Editing a minibinder against rice Expansin-B9

A tryptophan on one of the target's strands, touched by both helices of the starting binder, is the landmark of this site. The target is the expansin-like CBD domain of Expansin-B9 from Oryza sativa subsp. japonica, and the binder is a 67-residue minibinder. All structures and binding effects described here are computed predictions, and none has been measured.

Target sequence: NYLAVLVKFVADDGDVIQMDLQEAGLPAWRPMKLSWGAIWRMDTATPLKAPFSIRVTTESGKSLIAKDVIPVNWMPDAIYVS

Starting binder: SAVRKRFAKLLKELDEIDAEKKAKGEDPDELTVMATGPPGNGPDTEEELAPFIKLIEEYIAEEKAKQ

Folding the sequences together gives this model.
């Protein structure tokens, strides 16, 4: 099981230096791994439970949160906007 | 490889769209998330890029249609 994301946003706060995932009903933010340049992924032994929230940290130190941006009925190969 | 070069070019085009949105005063904190995952094993090959290339191309077309 895995999730891979590419995240874009308008703010000019430098490059993304950290990406965190929060699963449904859990308080923890789990770090994702940088895959290809701008793609971040999480590989797991068990299914990840949607909806997912994404937290992006940029070089400026600013964090942006897209809460529950990937919904419970999400499908791979889709675009979601917060 | 050719697919990696295409992906890099598309990322540059996305940066240009973000710059245009900033110039128009759009919400700087809005996140656009392109996601892929199962079914499949999450290949570590150029084939992993194909769904992102398609999504980026679709997104760019949609953004240009709004103008």
């Amino acid at each position: 099981n895995y999730l891979a994301v590419l995240v874009k946003f308008v703010a000019d706060d430098g490059d993304v230096i950290q990406m965190d995932l929060q699963e449904a009903g859990l308080p923890a933010w789990r770090p994702m791994k940088l895959s290809w340049g701008a793609i971040w992924r999480m590989d797991t032994a068990t299914p990840l439970k949607a909806p997912f929230s994404i937290r992006v940290t940029t070089e400026s130190g600013k964090s942006l949160i897209a809460k529950d941006v990937i919904p419970v009925n999400w499908m791979p190969d889709a675009i979601y906007v917060s | 490889s050719a697919v990696r070069k295409r992906f890099a070019k598309l990322l540059k085009e996305l940066d240009e769209i973000d710059a245009e949105k900033k110039a128009k005063g759009e919400d700087p904190d809005e996140l656009t998330v392109m996601a892929t995952g199962p079914p499949g094993n999450g290949p570590d090959t150029e084939e992993e890029l194909a769904p992102f290339i398609k999504l980026i191309e679709e997104y760019i077309a949609e953004e240009k249609a709004k103008q």

The binder's single strand, residues 32 to 38, makes backbone hydrogen bonds with target A4, L6 and K8 on one side and target D77, A78 and Y80 on the other. Its first helix runs past target W36, K8 and V10, and its second covers target W36, L6 and I79. This design is the initial running best.

Step 1 is D29Y/P38M/E48W, and it ranks lower than the start. Binder D29, in a loop, and E48, in the second helix, give up salt bridges with target K62 and R41. Both aromatic replacements find packing, and M38 adds a backbone hydrogen bond with target Y2, but these gains may not repay the lost charge pairs.

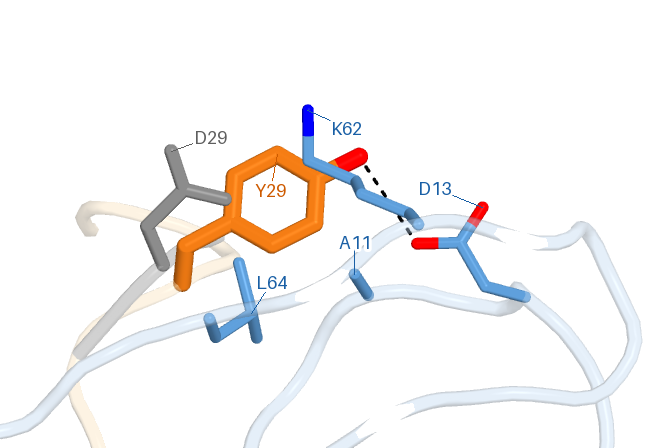
D29Y beside target A11, D13, K62 and L64, with the old side chain gray, the new one orange and target residues blue. These views use one predicted model apiece and draw its polar contacts as dashes; some don't hold up in repeat predictions, and the text doesn't count them.

Step 2, R4H/D15Y, comes out behind in the prediction. Both edits sit in the first helix. H4 still rests against target W36, whereas Y15 trades a salt bridge with target K8 for a glancing contact. Losing the acid beside that lysine is a plausible cost, though the edits are not separated.

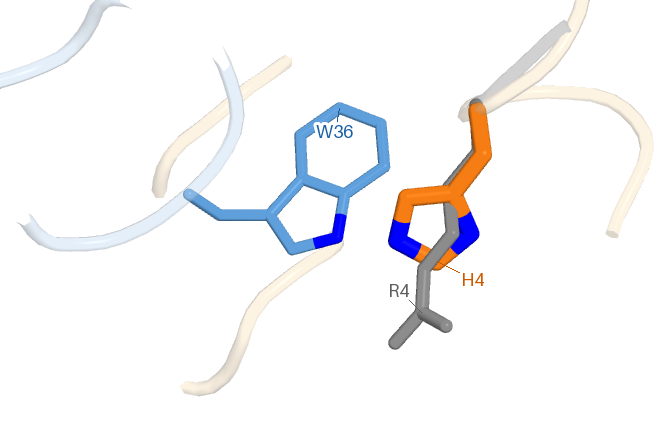
R4H beside target W36.

Step 3 makes P43I/Y59K, and the result is expected to be a weaker binder. Loop position 43 only grazes the target with either side chain. In the second helix, Y59 lies against target I79, while K59 contacts target F9 instead. The salt bridge from binder D18 to target K8 also disappears, and either loss could matter.

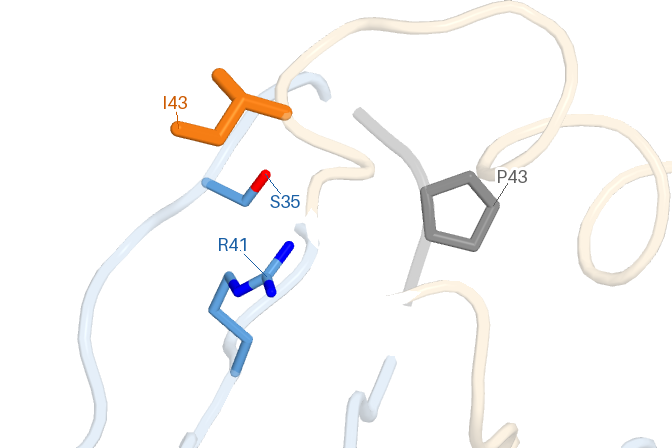
P43I near target S35 and R41, with the old binder laid onto the new pose.

With R4L/D18M/D27V, step 4 ranks far lower. Beforehand, R4 leans on target W36, D18 pairs with target K8, and loop residue D27 just brushes target V10. Afterwards the binder cannot be placed reliably, so there are no new contacts to interpret.

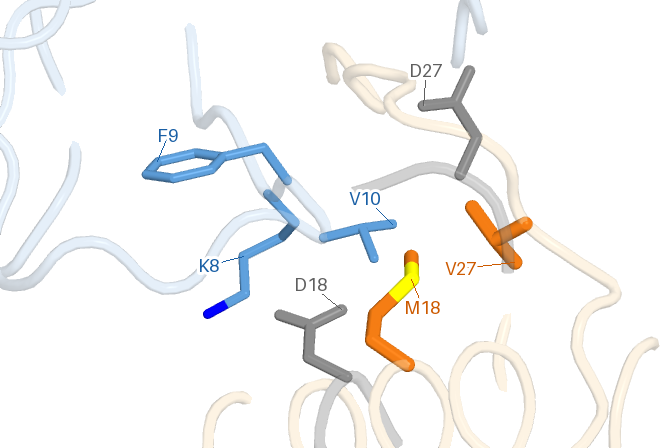
D18M and D27V with target K8, F9 and V10.

Step 5, L14F/P38Q, ranks about level with the start and is not kept. F14 lies against target K8 as the leucine does. At the strand's end, Q38 gains a backbone hydrogen bond with target Y2 and reaches target N1 and W74. The first helix meanwhile loses contact with target W36 and I39, perhaps offsetting this.

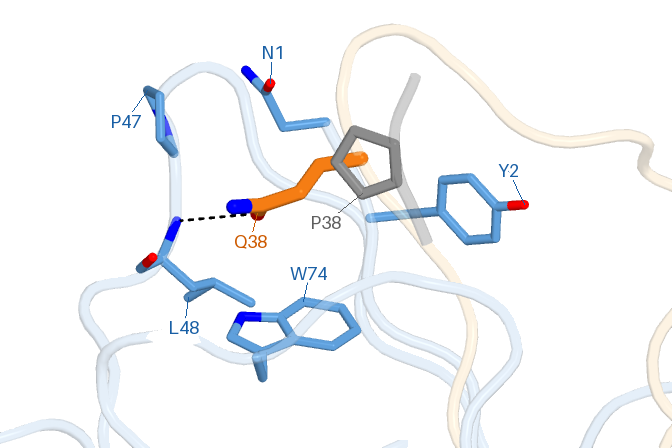
P38Q among target N1, Y2, P47, L48 and W74.

Step 6 is D27V alone, which comes out far behind in the prediction. Again no dependable placement emerges, so this edit could account for step 4 by itself. The aspartate's faint contact with target V10 does not explain the drop. It may instead support the shape of the loop leading into the strand.

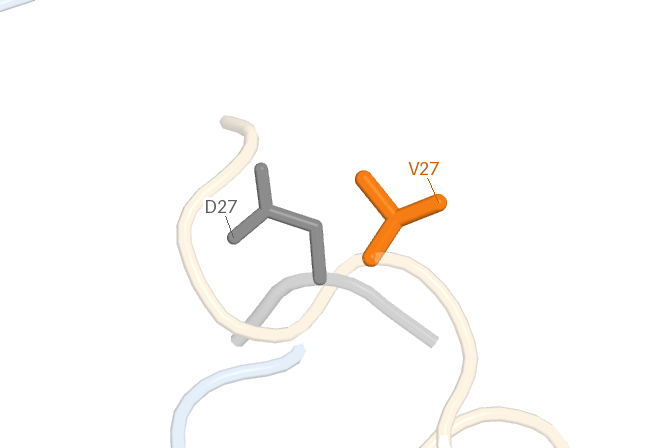
D27V, with no target residue close enough to be drawn.

Step 7, R4K, leaves the ranking essentially unchanged, and the start remains the running best. Lysine lies against target W36 as arginine does. Both offer a long, positively charged side chain, a common partner for an indole ring.

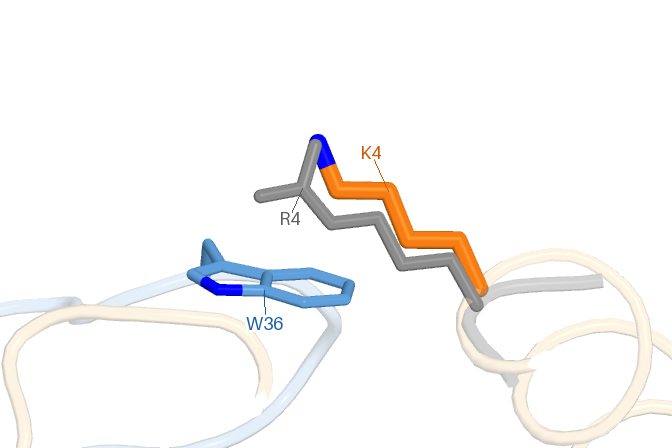
R4K beside target W36.

Step 8 makes L31I/P38G/G40E and ranks higher, becoming the running best. In the loop before the strand, I31 keeps target L64, A66 and S82 but lets go of target V7 and F9. G38 has the backbone NH that proline lacks and now hydrogen bonds with target Y2, while binder P39 pairs with target N1. E40 only skims the target. Longer backbone pairing is a plausible benefit, but no edit is isolated, and M38 and Q38 also bond to target Y2 without an overall gain.

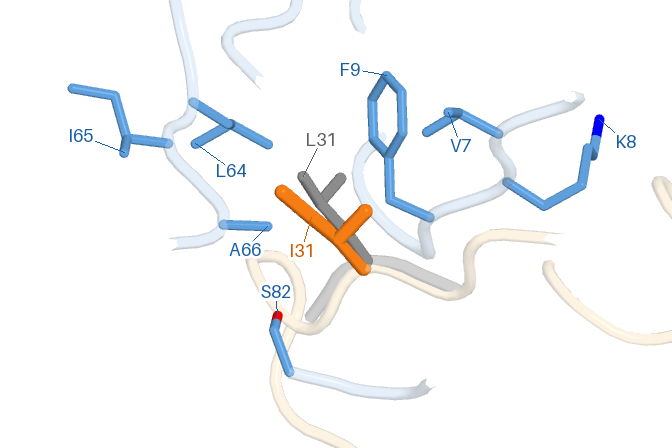
L31I among target V7, F9, L64, A66 and S82.

Step 9, G38N/T45Y/F52Y, is expected to be a much weaker binder than the step 8 design. N38 retains the backbone bond with target Y2. In the second helix, Y45 exchanges a bond to target W36 for contacts with target R41 and D43. Y52 hydrogen bonds to the backbone of target A4 and V5, where phenylalanine simply packs, and binder T36 loses its bond to target D77. A hydroxyl in this nonpolar patch may disturb the neighbouring strand, though any of the edits could contribute.

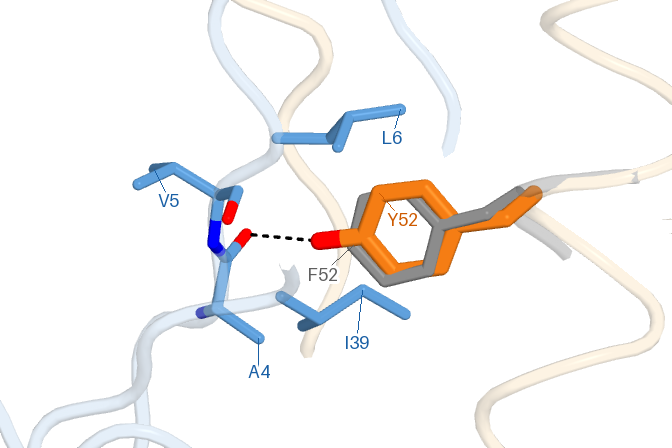
F52Y against target A4, V5, L6 and I39.

In step 10, I31M/G38I/E40Q ranks lower. M31 reaches further into the hydrophobic patch, adding target V7, F9 and V56, and Q40 stays peripheral. I38 touches target Y2 without the backbone bond, and binder P39 no longer pairs with target N1. The shortened pairing may outweigh the extra packing.

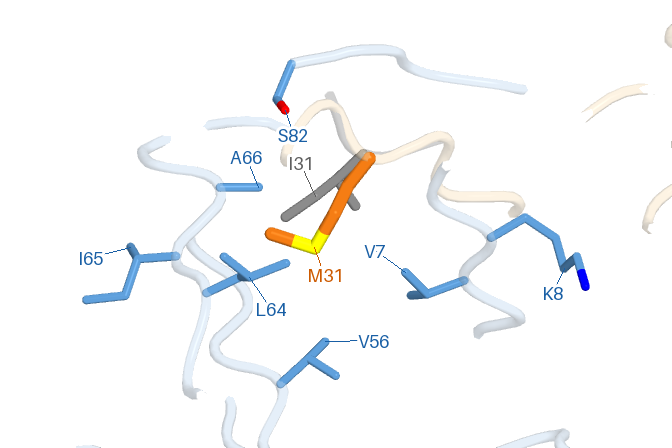
I31M among target V7, V56, L64, I65 and A66.

Step 11 is L14M/M34F/G42P, which comes out even in the prediction and is not carried forward. M14 keeps the contact with target K8, and F34, in the strand, adds that lysine to its packing on target L6 and I79. Loop residue P42 settles against target Y2 and R41. Losses elsewhere, including binder V33's contact with target I70, may balance these gains.

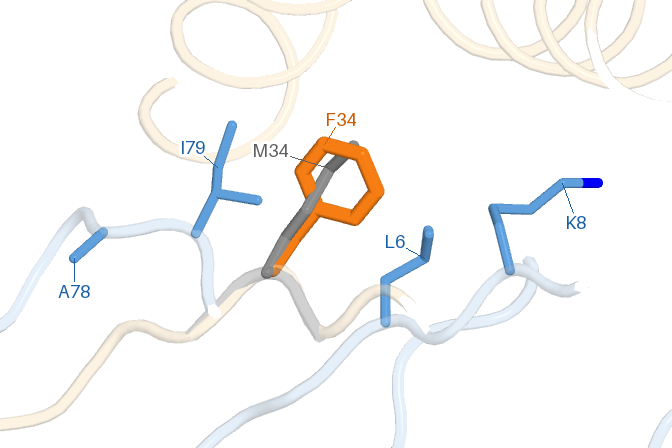
M34F with target L6, K8, A78 and I79.

Step 12, R4K/A35V, is expected to be a stronger binder and becomes the running best. K4 stays on target W36. V35 keeps alanine's backbone bonds with target D77 and A78 and adds packing against target L3, V5, I70, W74, A78 and Y80. Since R4K alone is neutral in step 7, valine is the likely source of the gain: it suits a strand and appears to fill a hydrophobic pocket that alanine leaves open.

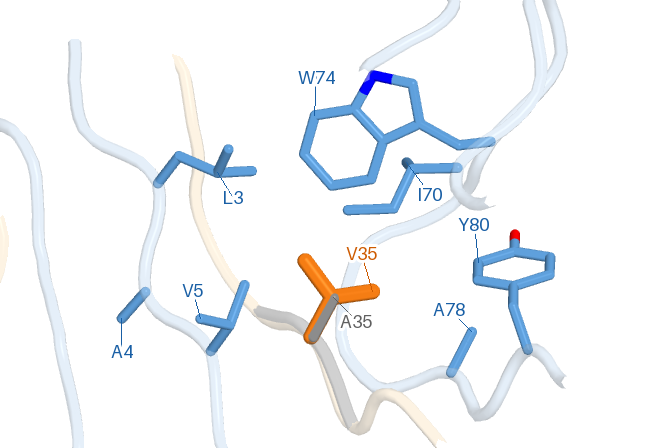
A35V among target L3, V5, I70, W74, A78 and Y80.

Step 13 applies M34F/G42P and ranks about the same, so neither edit is kept. F34 has the same partners as methionine, target L6 and I79. P42 swaps glycine's backbone bond to target R41 for packing on target Y2, R41 and D43. Binder V33 and V35 lose some hydrophobic contacts, which may cancel any benefit.

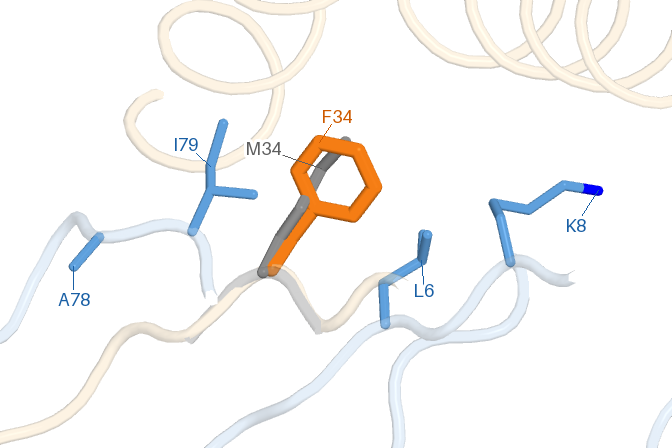
M34F beside target L6, K8, A78 and I79.

With D15Y/V35W, step 14 falls far behind in the prediction. Y15 again forfeits the salt bridge with target K8. W35 leaves the valine's pocket for target A4, V5, L6 and I39, its backbone bonds with target D77 and A78 vanish, and the binder shifts on the target. Tryptophan is probably too large here, although D15Y may share the cost.

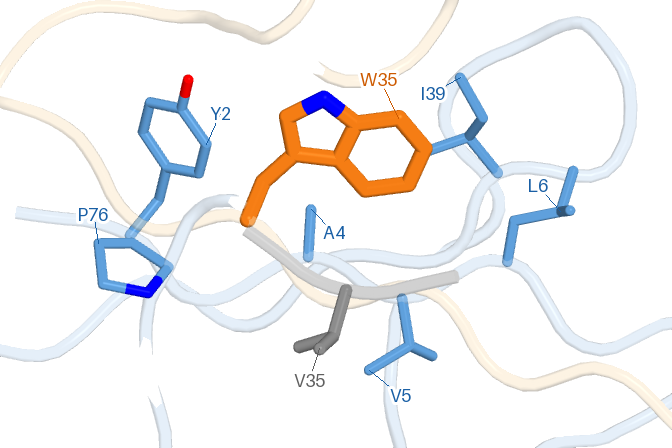
V35W near target A4, V5, L6 and I39, with the old binder laid onto the new pose.

Step 15 is G42P alone, which ranks higher and becomes the running best. Proline gives up the backbone bond to target R41 and rests against target Y2 and D43, while binder T45 gains packing on target W36. Added packing and a stiffer loop may outweigh the lost salt bridge between binder D44 and target R41. The comparison with step 13 suggests that M34F masks this benefit there.

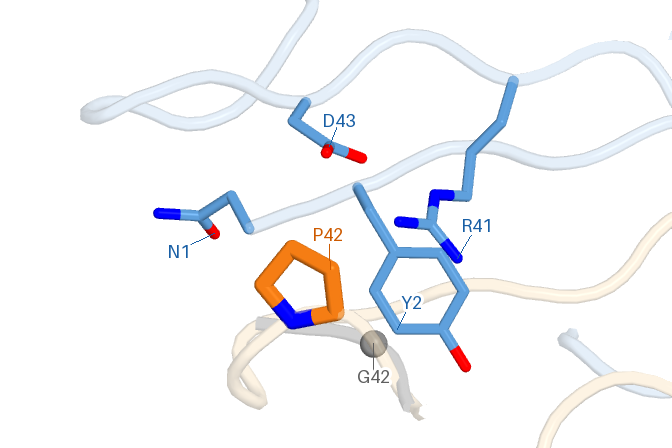
G42P with target N1, Y2, R41 and D43.

Step 16, K21R/M34F, is expected to bind about as well as the running best and is set aside. R21, in the first helix, touches target V10 just as lysine does. F34 keeps target L6 and I79, but binder V33 again loses target I70 and V35 loses target L3 and V5. New contacts, such as binder I31 with target V7, may compensate.

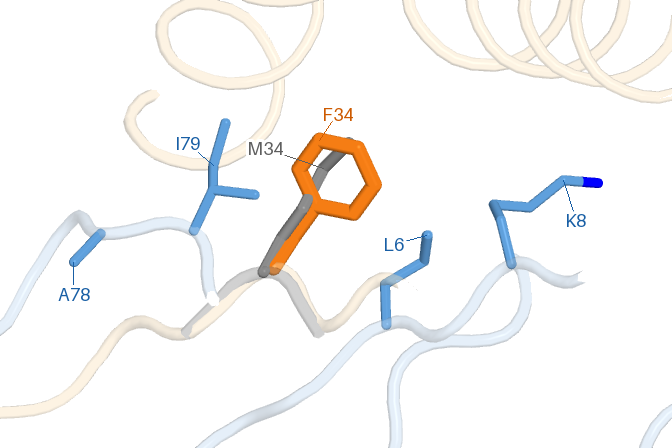
M34F near target L6, K8, A78 and I79.

Step 17 makes M34F/T45E/E58R and ranks lower. F34 retains methionine's contacts, and position 58 has no steady partner before or after. E45 largely loses threonine's packing on target W36, and binder Y59 comes off target I79. A looser fit at both ends of the second helix may be responsible.

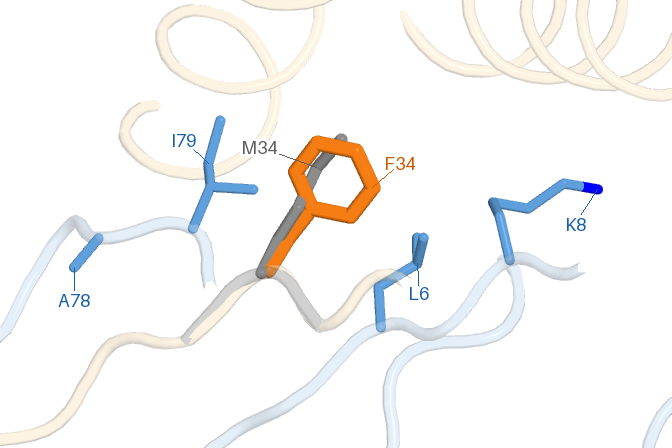
M34F alongside target L6, K8, A78 and I79.

In step 18, M34F/I56L/E58R comes out behind in the prediction. F34 adds target K8, L56 closes on target L6, which isoleucine only grazes, and R58 finds the backbone of target D77. Binder V33 and V35, however, lose target I70, L3 and V5. The same losses are tolerated in step 16, so the contacts do not fully explain this result.

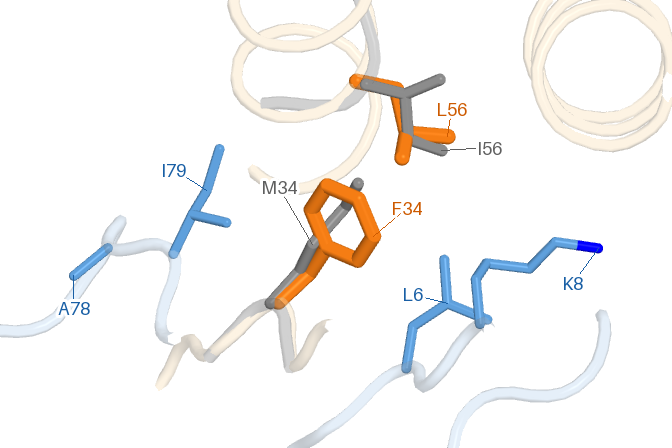
M34F and I56L with target L6, K8, A78 and I79.

Step 19, K22M/E30M/G37I, ranks far lower. M22 stays on target V10, but M30 moves from target V81 to target V7, F9, A66 and S82, the region normally held by binder residue 31. I37 takes up backbone pairing with target Y2, which G37 scarcely touches. The binder shifts and its P28 loses target A11, suggesting that the strand has slipped out of register.

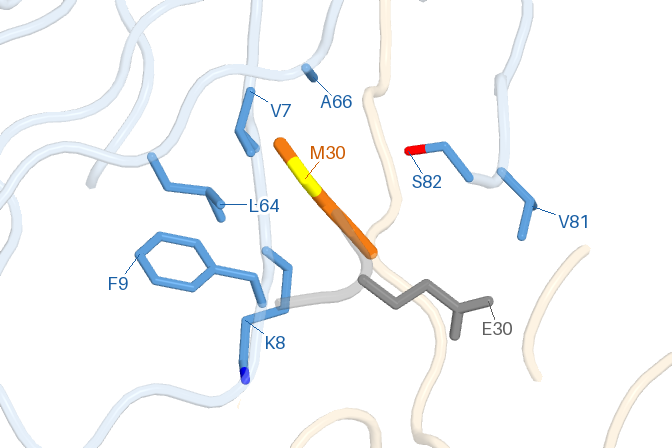
E30M among target V7, F9, A66, V81 and S82.

The best design overall is that of step 15, carrying R4K/L31I/A35V/P38G/G40E/G42P. It ranks far higher than the start, and its interface is predicted with moderate confidence.

Final binder: SAVKKRFAKLLKELDEIDAEKKAKGEDPDEITVMVTGGPENPPDTEEELAPFIKLIEEYIAEEKAKQ

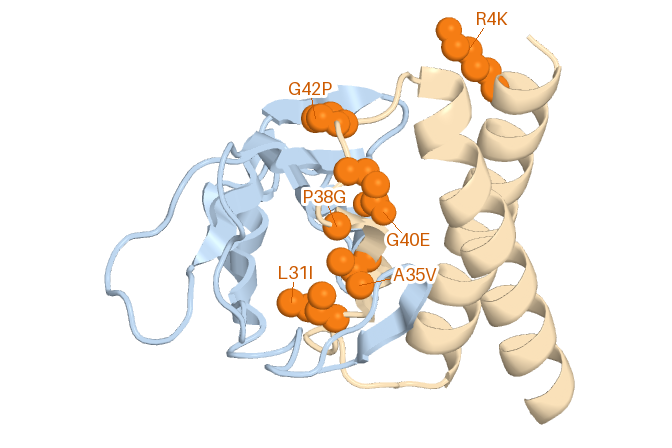
The whole final complex, with the target pale blue, the binder pale orange and side chains that differ from the start as orange spheres.

For this target, the predictions favor a binder strand paired along both edges, with backbone bonds continuing to target Y2 and N1. Modest aliphatic side chains at binder positions 31, 33 and 35 carry the hydrophobic packing, with valine at 35 the best supported choice. Methionine suffices at 34, where phenylalanine never appears in an improved design. Glycine at 38 is favored together with I31 and E40, and proline at 42 helps on its own, lying against target Y2.

Around that strand, the favored design keeps binder F7 and F52 on target L6 and I39, binder L55 and Y59 on target I79, and lysine or arginine at position 4 beside target W36. It retains acids at 15 and 18 for target K8 and at 48 for target R41. The clearest edit to avoid is D27V, despite that position's minimal contact. On the evidence of combined edits, the predictions also disfavor trading salt bridges for aromatic rings, adding a hydroxyl at 52, and placing tryptophan at 35 or large hydrophobic residues at 30 and 37, where they may displace the strand.